An arginine on a strand of the bacterial ribonuclease P protein component sits where both chains of an antibody Fv meet its surface. A tyrosine from the heavy chain (HC) lies against it, while the light chain (LC) offers a leucine and a salt-bridging aspartate.

Target sequence: MGKLSERLTKKEIDELMREGIKIREKSLTFIYKKKESLKVAFIPVGTKKAVERNRLKRKVREIFLKYQDSFKKIWIAIIIPPFVIKRDNLVISKDFERFLWRLKNEEVDININ

Starting Fv: VH: QVQLQESGPGLVKPSETLSLTCTVSGFSVSDYPLHWVRQAPGKGLEWLGVIYHSGDTSYNTPFTSRLTISVDTSKNQFSLKLSSVTAADTAVYYCARFGLYAPDHWGQGTLVTVSS VL: EIVLTQSPDFQSVTPKEKVTITCRASQSVYYFLHWYQQKPDQSPKLLIKHASILESGIPSRFSGSGSGTDFTLTINSLEAEDAATYYCQQSWMLPDTFGQGTKLEIK

Modelled complex:
Amino acid sequence: MGKLSERLTKKEIDELMREGIKIREKSLTFIYKKKESLKVAFIPVGTKKAVERNRLKRKVREIFLKYQDSFKKIWIAIIIPPFVIKRDNLVISKDFERFLWRLKNEEVDININ
Amino acid sequence: QVQLQESGPGLVKPSETLSLTCTVSGFSVSDYPLHWVRQAPGKGLEWLGVIYHSGDTSYNTPFTSRLTISVDTSKNQFSLKLSSVTAADTAVYYCARFGLYAPDHWGQGTLVTVSS
Amino acid sequence: EIVLTQSPDFQSVTPKEKVTITCRASQSVYYFLHWYQQKPDQSPKLLIKHASILESGIPSRFSGSGSGTDFTLTINSLEAEDAATYYCQQSWMLPDTFGQGTKLEIK
């Protein structure tokens, strides 16, 4: 069964853009916030054609699924620039691994309240 | 205390390489994205580039062929090299740490003059 | 590249007046717009991050608002020490870019 990770609504994406933490990696940018469930949005930027936007979303979503079980209680907006369509999948996978590493280390910084 | 301090020669000859070091304290250079920004006399702020904890860099388009940003984790420093300088590269150079959303800590800046 | 255009370039103001400075982005930067104050011979000082969040230690007379392409910095009751150049900066897309600056002077 394909994963049924819930999609972020337009209102939830706006909340995430307003309140989330931004982490820039080599190919992708992650904007995230700790929540009670996993929700993900795949957001192509810098390309107008629907076919190209859908190809970018699909490519990154397929790679994300390999790491899905490592993400819990978090909302994530994944920002996808156009050059990602030609980027090797292994390079994109490294971005997810770096993001997971930063989430672990950001836990210390986030507890500054 | 989080602090950043630029250092390096204040005078560089045309066609040579400008080299600066940012020494940081209160945090590790391996934990934050680190930026270089410059400001020509009487002008606005110009973003030069960033180095990420992974060692990856991204440079502003005009500088891609001339700019190198690197990190020395053992000394808790990061550095800038700008090759083939001209008078147009005369500026105050700032290093900065990227916090939650924005560069939140800046060095004092160091003036570099490019002159014969 | 995202171009940020500030308005006005220069403003001469009387103490205790309300001052507004605008920043318009050439495309949406969502909330990833920040405001800096710079006094002569000093480094830029972060005032407002993420459109509207006041940086720790900054007087409450400073506020920011907006999202997307249109942003405003407000100084609610100007003080003499607020004479400076103000810059907006976006961090939505690389390269990070700054507005051209707005210089405030005291009458």

Every judgement of binding here comes from a prediction, and the structures too are computed rather than measured. Numbering runs sequentially along each chain, and residues marked neither HC nor LC belong to the target. Each mutant is compared with the incumbent, the best design so far.

## LC Y31→H

Can histidine stand in for this CDR-L1 tyrosine? LC Y31→H is a far poorer predicted binder. The tyrosine lies along a target helix, against D14, M17 and R18, and hydrogen bonds to D14. The mutant cannot be placed reliably, but a shorter ring plausibly fails to reach D14 and covers less of the helix.

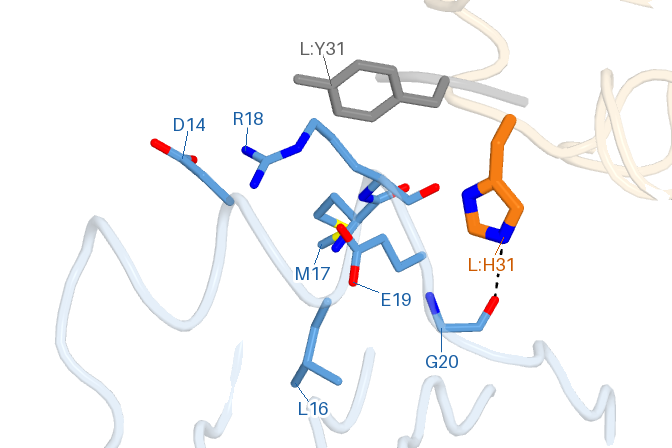
LC Y31→H, with the old side chain gray, the new one orange, and target D14, M17, R18 and their neighbours blue. Dashes in these pictures mark polar contacts in a single prediction; only those that persist from model to model count as bonds in the text.

## LC Y30→H

How does histidine fare one position earlier? With LC Y30→H, predicted binding is weaker. LC Y30 rests on target M17, and methionine's flexible, sulfur-containing side chain generally suits an aromatic face. The new geometry is uncertain, though a smaller, more polar ring may be a poorer partner.

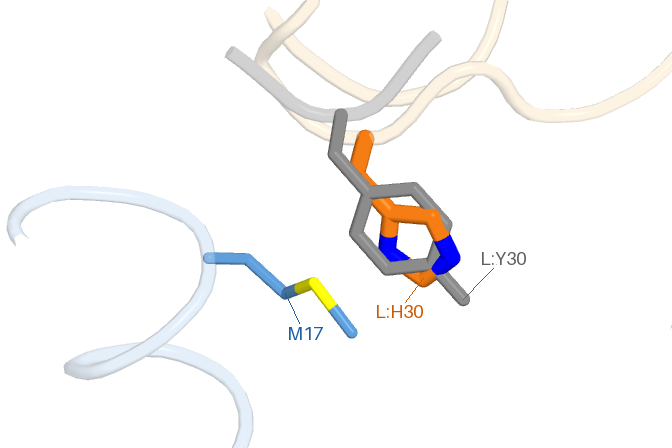
LC Y30→H beside target M17.

## LC Y30→F

What if the ring stays and only the hydroxyl goes? LC Y30→F is expected to hurt. Phenylalanine should in principle be able to lie against M17, and the mutant has no trustworthy model, so the contacts leave this result unexplained.

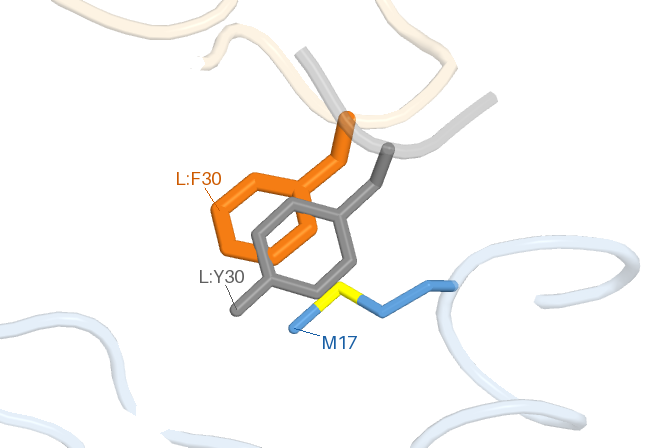
LC Y30→F beside target M17.

## LC Y31→N

Does a small amide suit the helix face? Predicted affinity decreases with LC Y31→N. Asparagine can donate a hydrogen bond, but it is probably too short to span D14, M17 and R18 as tyrosine does. Where it would settle is unclear.

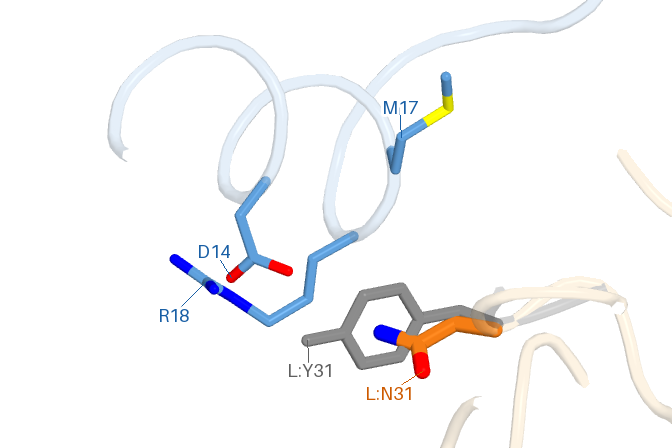
LC Y31→N, overlaid on the incumbent's pose, with target D14, M17 and R18.

## LC S91→D

What does an acid in CDR-L3 do beside two basic target residues? LC S91→D leaves predicted binding about the same, and serine stays. Both residues hydrogen bond to K22 and R24 through their own backbone, and aspartate adds a salt bridge to K22. The cost of stripping water from the carboxylate may cancel that attraction.

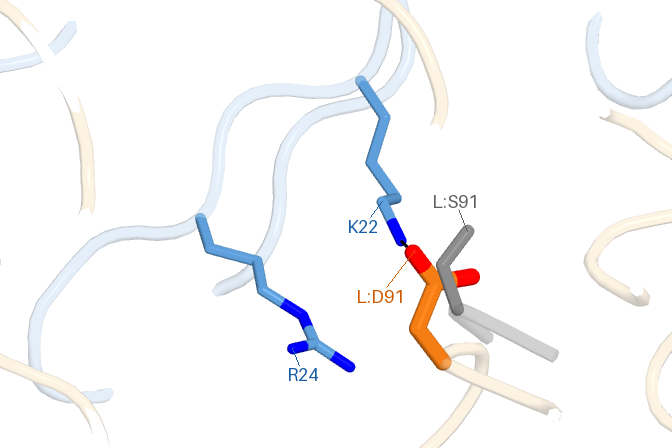
LC S91→D with target K22 and R24.

## LC Y31→F

Is a bare aromatic ring enough against the helix? LC Y31→F is expected to be a weaker binder. Phenylalanine lacks the hydroxyl that tyrosine can offer to D14. Losing that hydrogen bond is the simplest inference, although the mutant's model is too uncertain to confirm it.

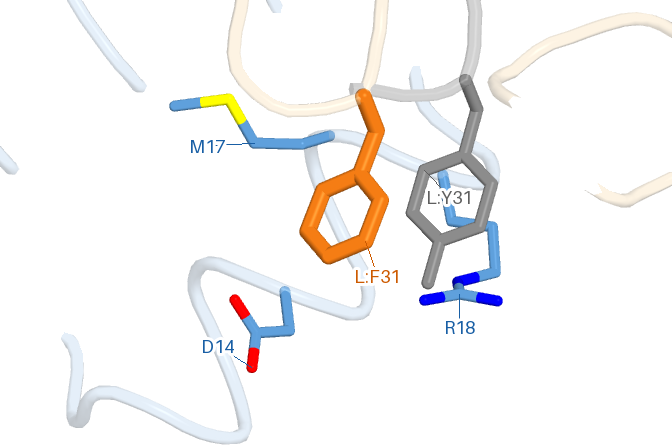
LC Y31→F with target D14, M17 and R18.

## HC Y101→L

Can leucine replace the tyrosine in CDR-H3? HC Y101→L is a poorer predicted binder. The tyrosine hydrogen bonds to the backbone of target E19 and G20, where the helix gives way to a loop. No dependable placement emerges for the mutant, but a leucine side chain cannot make such bonds, which probably matters.

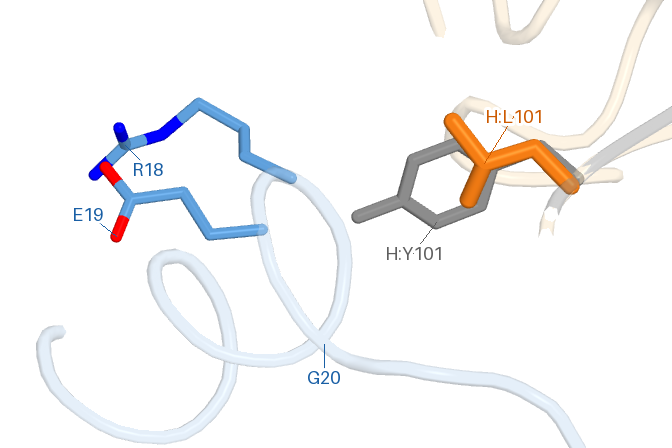
HC Y101→L near target R18, E19 and G20.

## LC S91→Q

Would a longer, neutral side chain suit the spot by K22 and R24? Predicted binding is weaker with LC S91→Q. Serine holds both target residues through its backbone, and the mutant's contacts cannot be read with confidence. Glutamine may crowd that close approach without the compensating charge that aspartate brings.

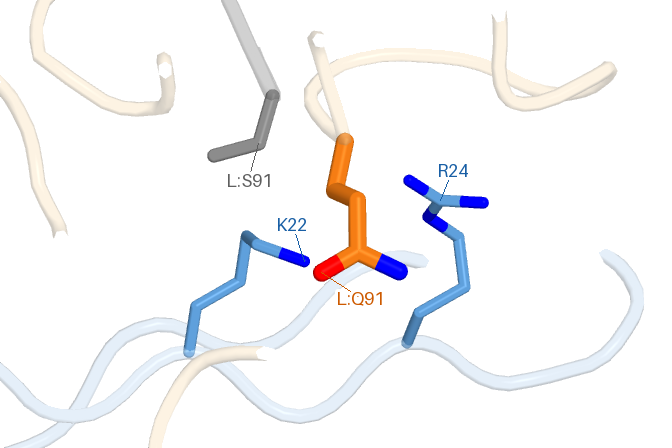
LC S91→Q with target K22 and R24.

## LC M93→E

What happens when a glutamate goes elsewhere in CDR-L3, near R24? LC M93→E is expected to hurt. Methionine only grazes the arginine, and the model gives no firm position for its replacement. So slight a contact does not explain the loss, but a nearby opposite charge clearly guarantees nothing.

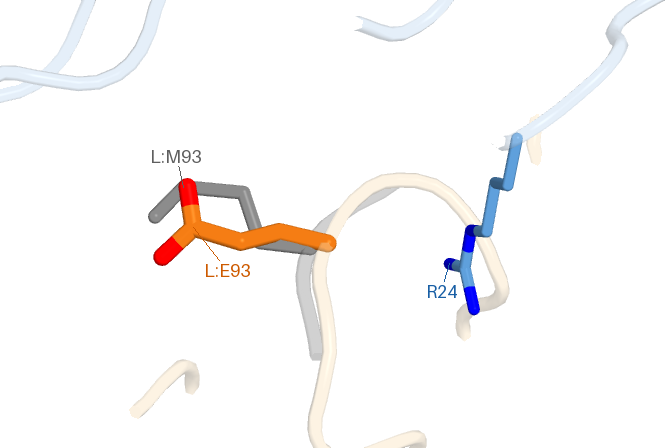
LC M93→E, overlaid on the incumbent's pose, with target R24.

## LC M93→D

And the shorter acid? Predicted affinity decreases sharply with LC M93→D. Again, a glancing contact with R24 gives way to an unresolved arrangement. Both acids replace a nonpolar side chain, and aspartate, with its charge closer to the backbone, may disturb the loop more.

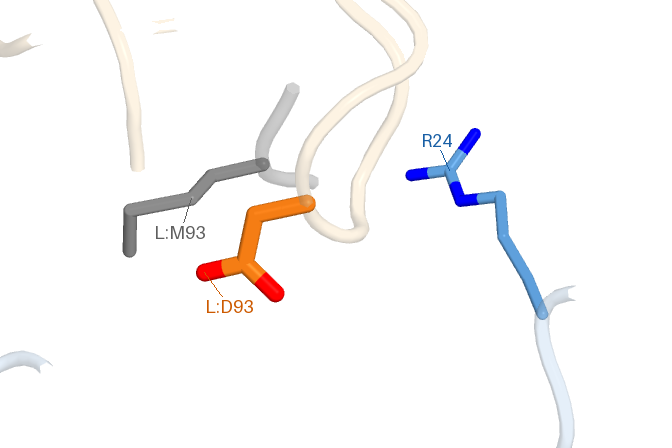
LC M93→D near target R24.

## LC Y31→R

Could a positive charge pair with target D14? LC Y31→R is expected to be a much weaker binder. The patch that tyrosine covers includes R18 as well as D14 and M17, so arginine may meet repulsion while giving up the ring's fit. No reliable structure is available to check this.

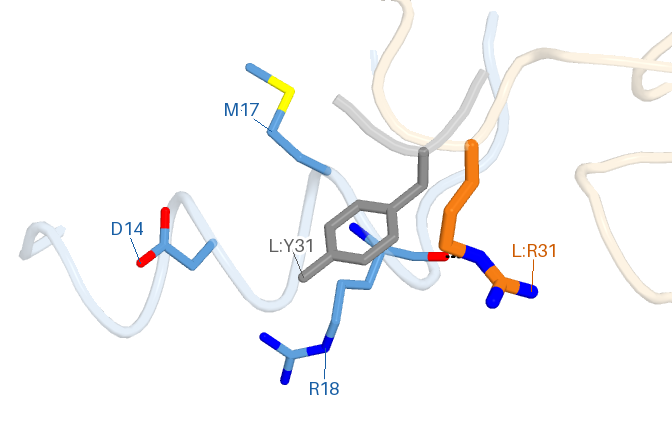
LC Y31→R with target D14, M17 and R18.

## HC F98→E

What comes of trading a CDR-H3 ring for an acid? HC F98→E is a far better predicted binder and becomes the incumbent. Phenylalanine has no consistent contact with the target. Glutamate only brushes K22, and HC L100 loses its contact with I21, so direct contacts hardly account for the gain. A likely contribution is electrostatic, since a negative charge now sits near the basic K22 and R24.

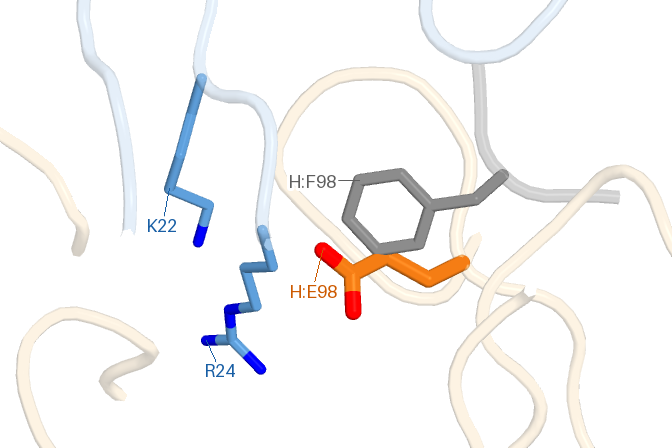
HC F98→E with target K22 and R24.

## HC P33→N

How does asparagine compare with proline in CDR-H1? Predicted affinity increases with HC P33→N, which is carried forward alongside HC F98→E. Proline makes no lasting target contact, whereas asparagine hydrogen bonds to the backbone of R24. Nearby, HC Y52 gains contact with E25 and K26, and HC H53 hydrogen bonds to E25, although LC H50 stops leaning on R18. The new bond may help seat CDR-H2 against the target loop.

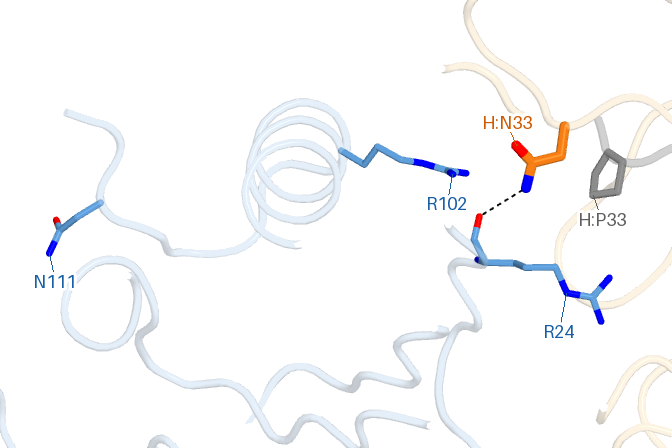
HC P33→N with target R24, R102 and N111.

## HC L100→Q

Does this CDR-H3 position need to be hydrophobic? HC L100→Q is expected to make little difference, and leucine is kept. In the incumbent, leucine is back against target I21, while glutamine merely skims I21, K22 and I112. The leucine contact therefore seems to contribute little.

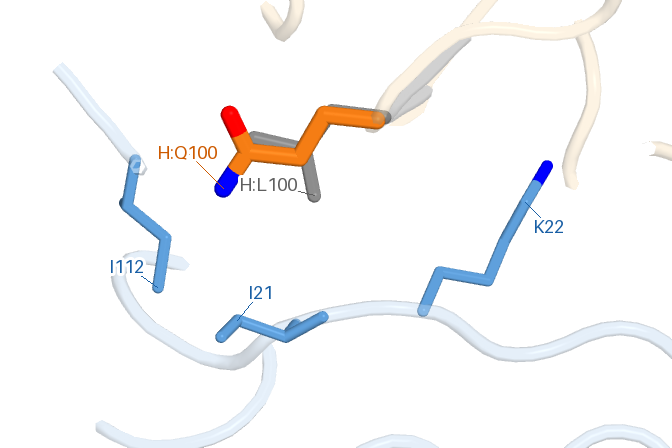
HC L100→Q with target I21, K22 and I112.

## LC Y31→A

With two HC substitutions in place, can this tyrosine shrink to a methyl group? Predicted binding is much weaker with LC Y31→A. The hydrogen bond to D14 and the packing against D14 and R18 disappear, leaving only a faint touch on M17. A new hydrogen bond from HC S54 to target R98 does not make up for them.

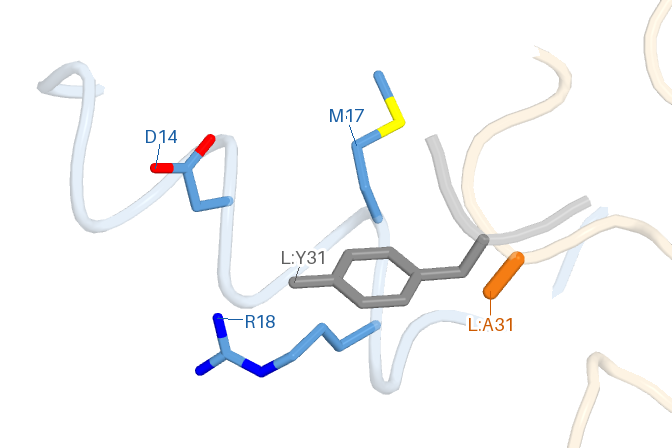
LC Y31→A with target D14, M17 and R18.

## LC Y31→Q

What about glutamine, with more reach and a polar tip? LC Y31→Q is a far poorer predicted binder. Glutamine still lies against R18, but loses the contacts with D14 and M17, including the hydrogen bond. The helix appears to favor a broad ring and a distant hydroxyl together.

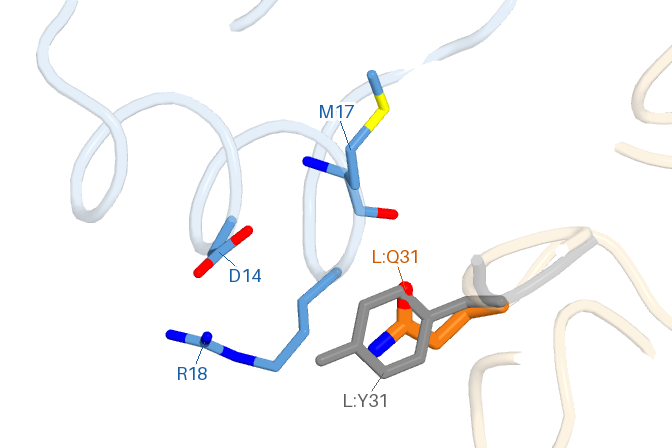
LC Y31→Q with target D14, M17 and R18.

## LC W92→L

How does a smaller hydrophobic residue do in CDR-L3? LC W92→L is expected to help, and it joins the incumbent. Tryptophan contacts M17, V45 and I79, and leucine keeps the last two. Meanwhile LC Y30 reaches I43, LC Q27 hydrogen bonds to the backbone of G46, and HC Y101 settles against K22. Less bulk may let the surrounding loops fit more closely while the nonpolar patch stays covered.

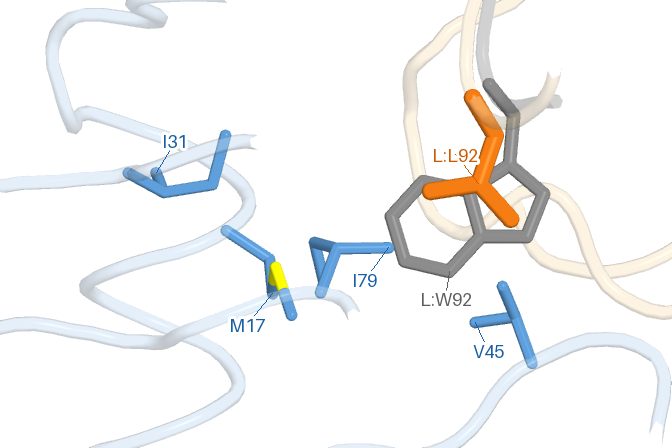
LC W92→L with target M17, I31, V45 and I79.

## HC D56→E

Does the length of the CDR-H2 acid matter? Predicted affinity is essentially unchanged by HC D56→E, so aspartate remains. Either acid rests against target K26 and forms a salt bridge with target R98. These long, flexible partners can probably accommodate the extra methylene.

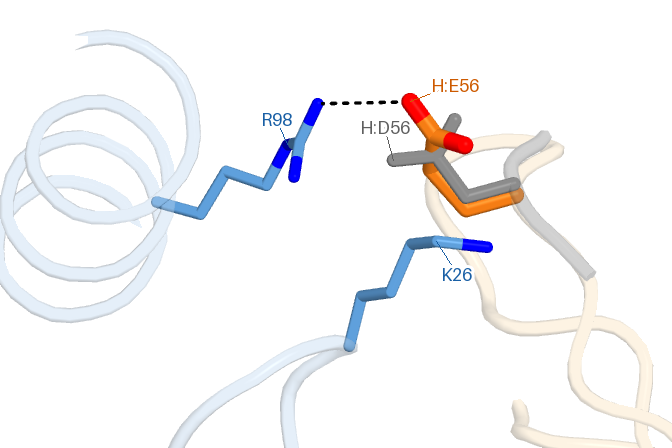
HC D56→E with target K26 and R98.

## What the target wants

The best design carries HC P33→N, HC F98→E and LC W92→L, and is a far better predicted binder than the starting Fv.

Its sequence: VH: QVQLQESGPGLVKPSETLSLTCTVSGFSVSDYNLHWVRQAPGKGLEWLGVIYHSGDTSYNTPFTSRLTISVDTSKNQFSLKLSSVTAADTAVYYCAREGLYAPDHWGQGTLVTVSS VL: EIVLTQSPDFQSVTPKEKVTITCRASQSVYYFLHWYQQKPDQSPKLLIKHASILESGIPSRFSGSGSGTDFTLTINSLEAEDAATYYCQQSLMLPDTFGQGTKLEIK

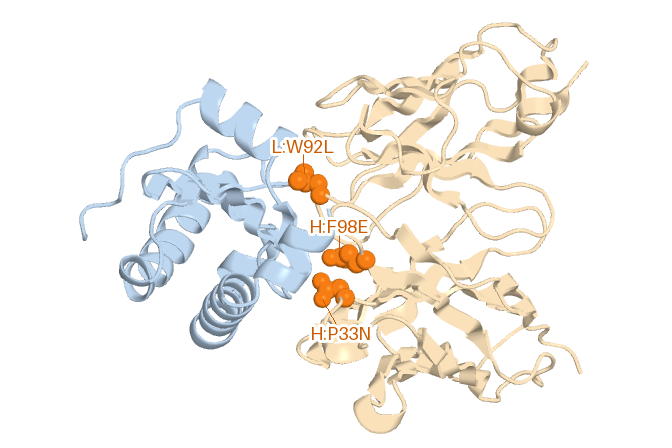
The whole final complex, with the target pale blue, the binder pale orange and the side chains that differ from the start as orange spheres.

Along the target's basic strand, the predictions favor well-placed acids and backbone hydrogen bonds. In the final model, R24 forms salt bridges with both HC E98 and LC D96 and is flanked by HC Y52 and LC L94. A small amide at HC 33 bonds to its backbone, and LC S91 holds both K22 and R24. Close by, either acid at HC 56 can pair with target R98.

At the helix, the predictions favor tyrosines. LC Y31 covers D14, M17 and R18 and outranks all six replacements tried, LC Y30 lies against M17 and I43, and HC Y101 bonds to the backbone of G20. Over the nonpolar V45 and I79, leucine at LC 92 is preferred to tryptophan.

The changes predicted to hurt are replacing those tyrosines, putting glutamine at LC 91, and putting an acid at LC 93, where methionine ends up against the uncharged V45, G46 and P81. Negative charge is expected to help at HC 98, facing the basic strand, while the neighbouring nonpolar patch is best met with hydrophobic side chains of moderate size.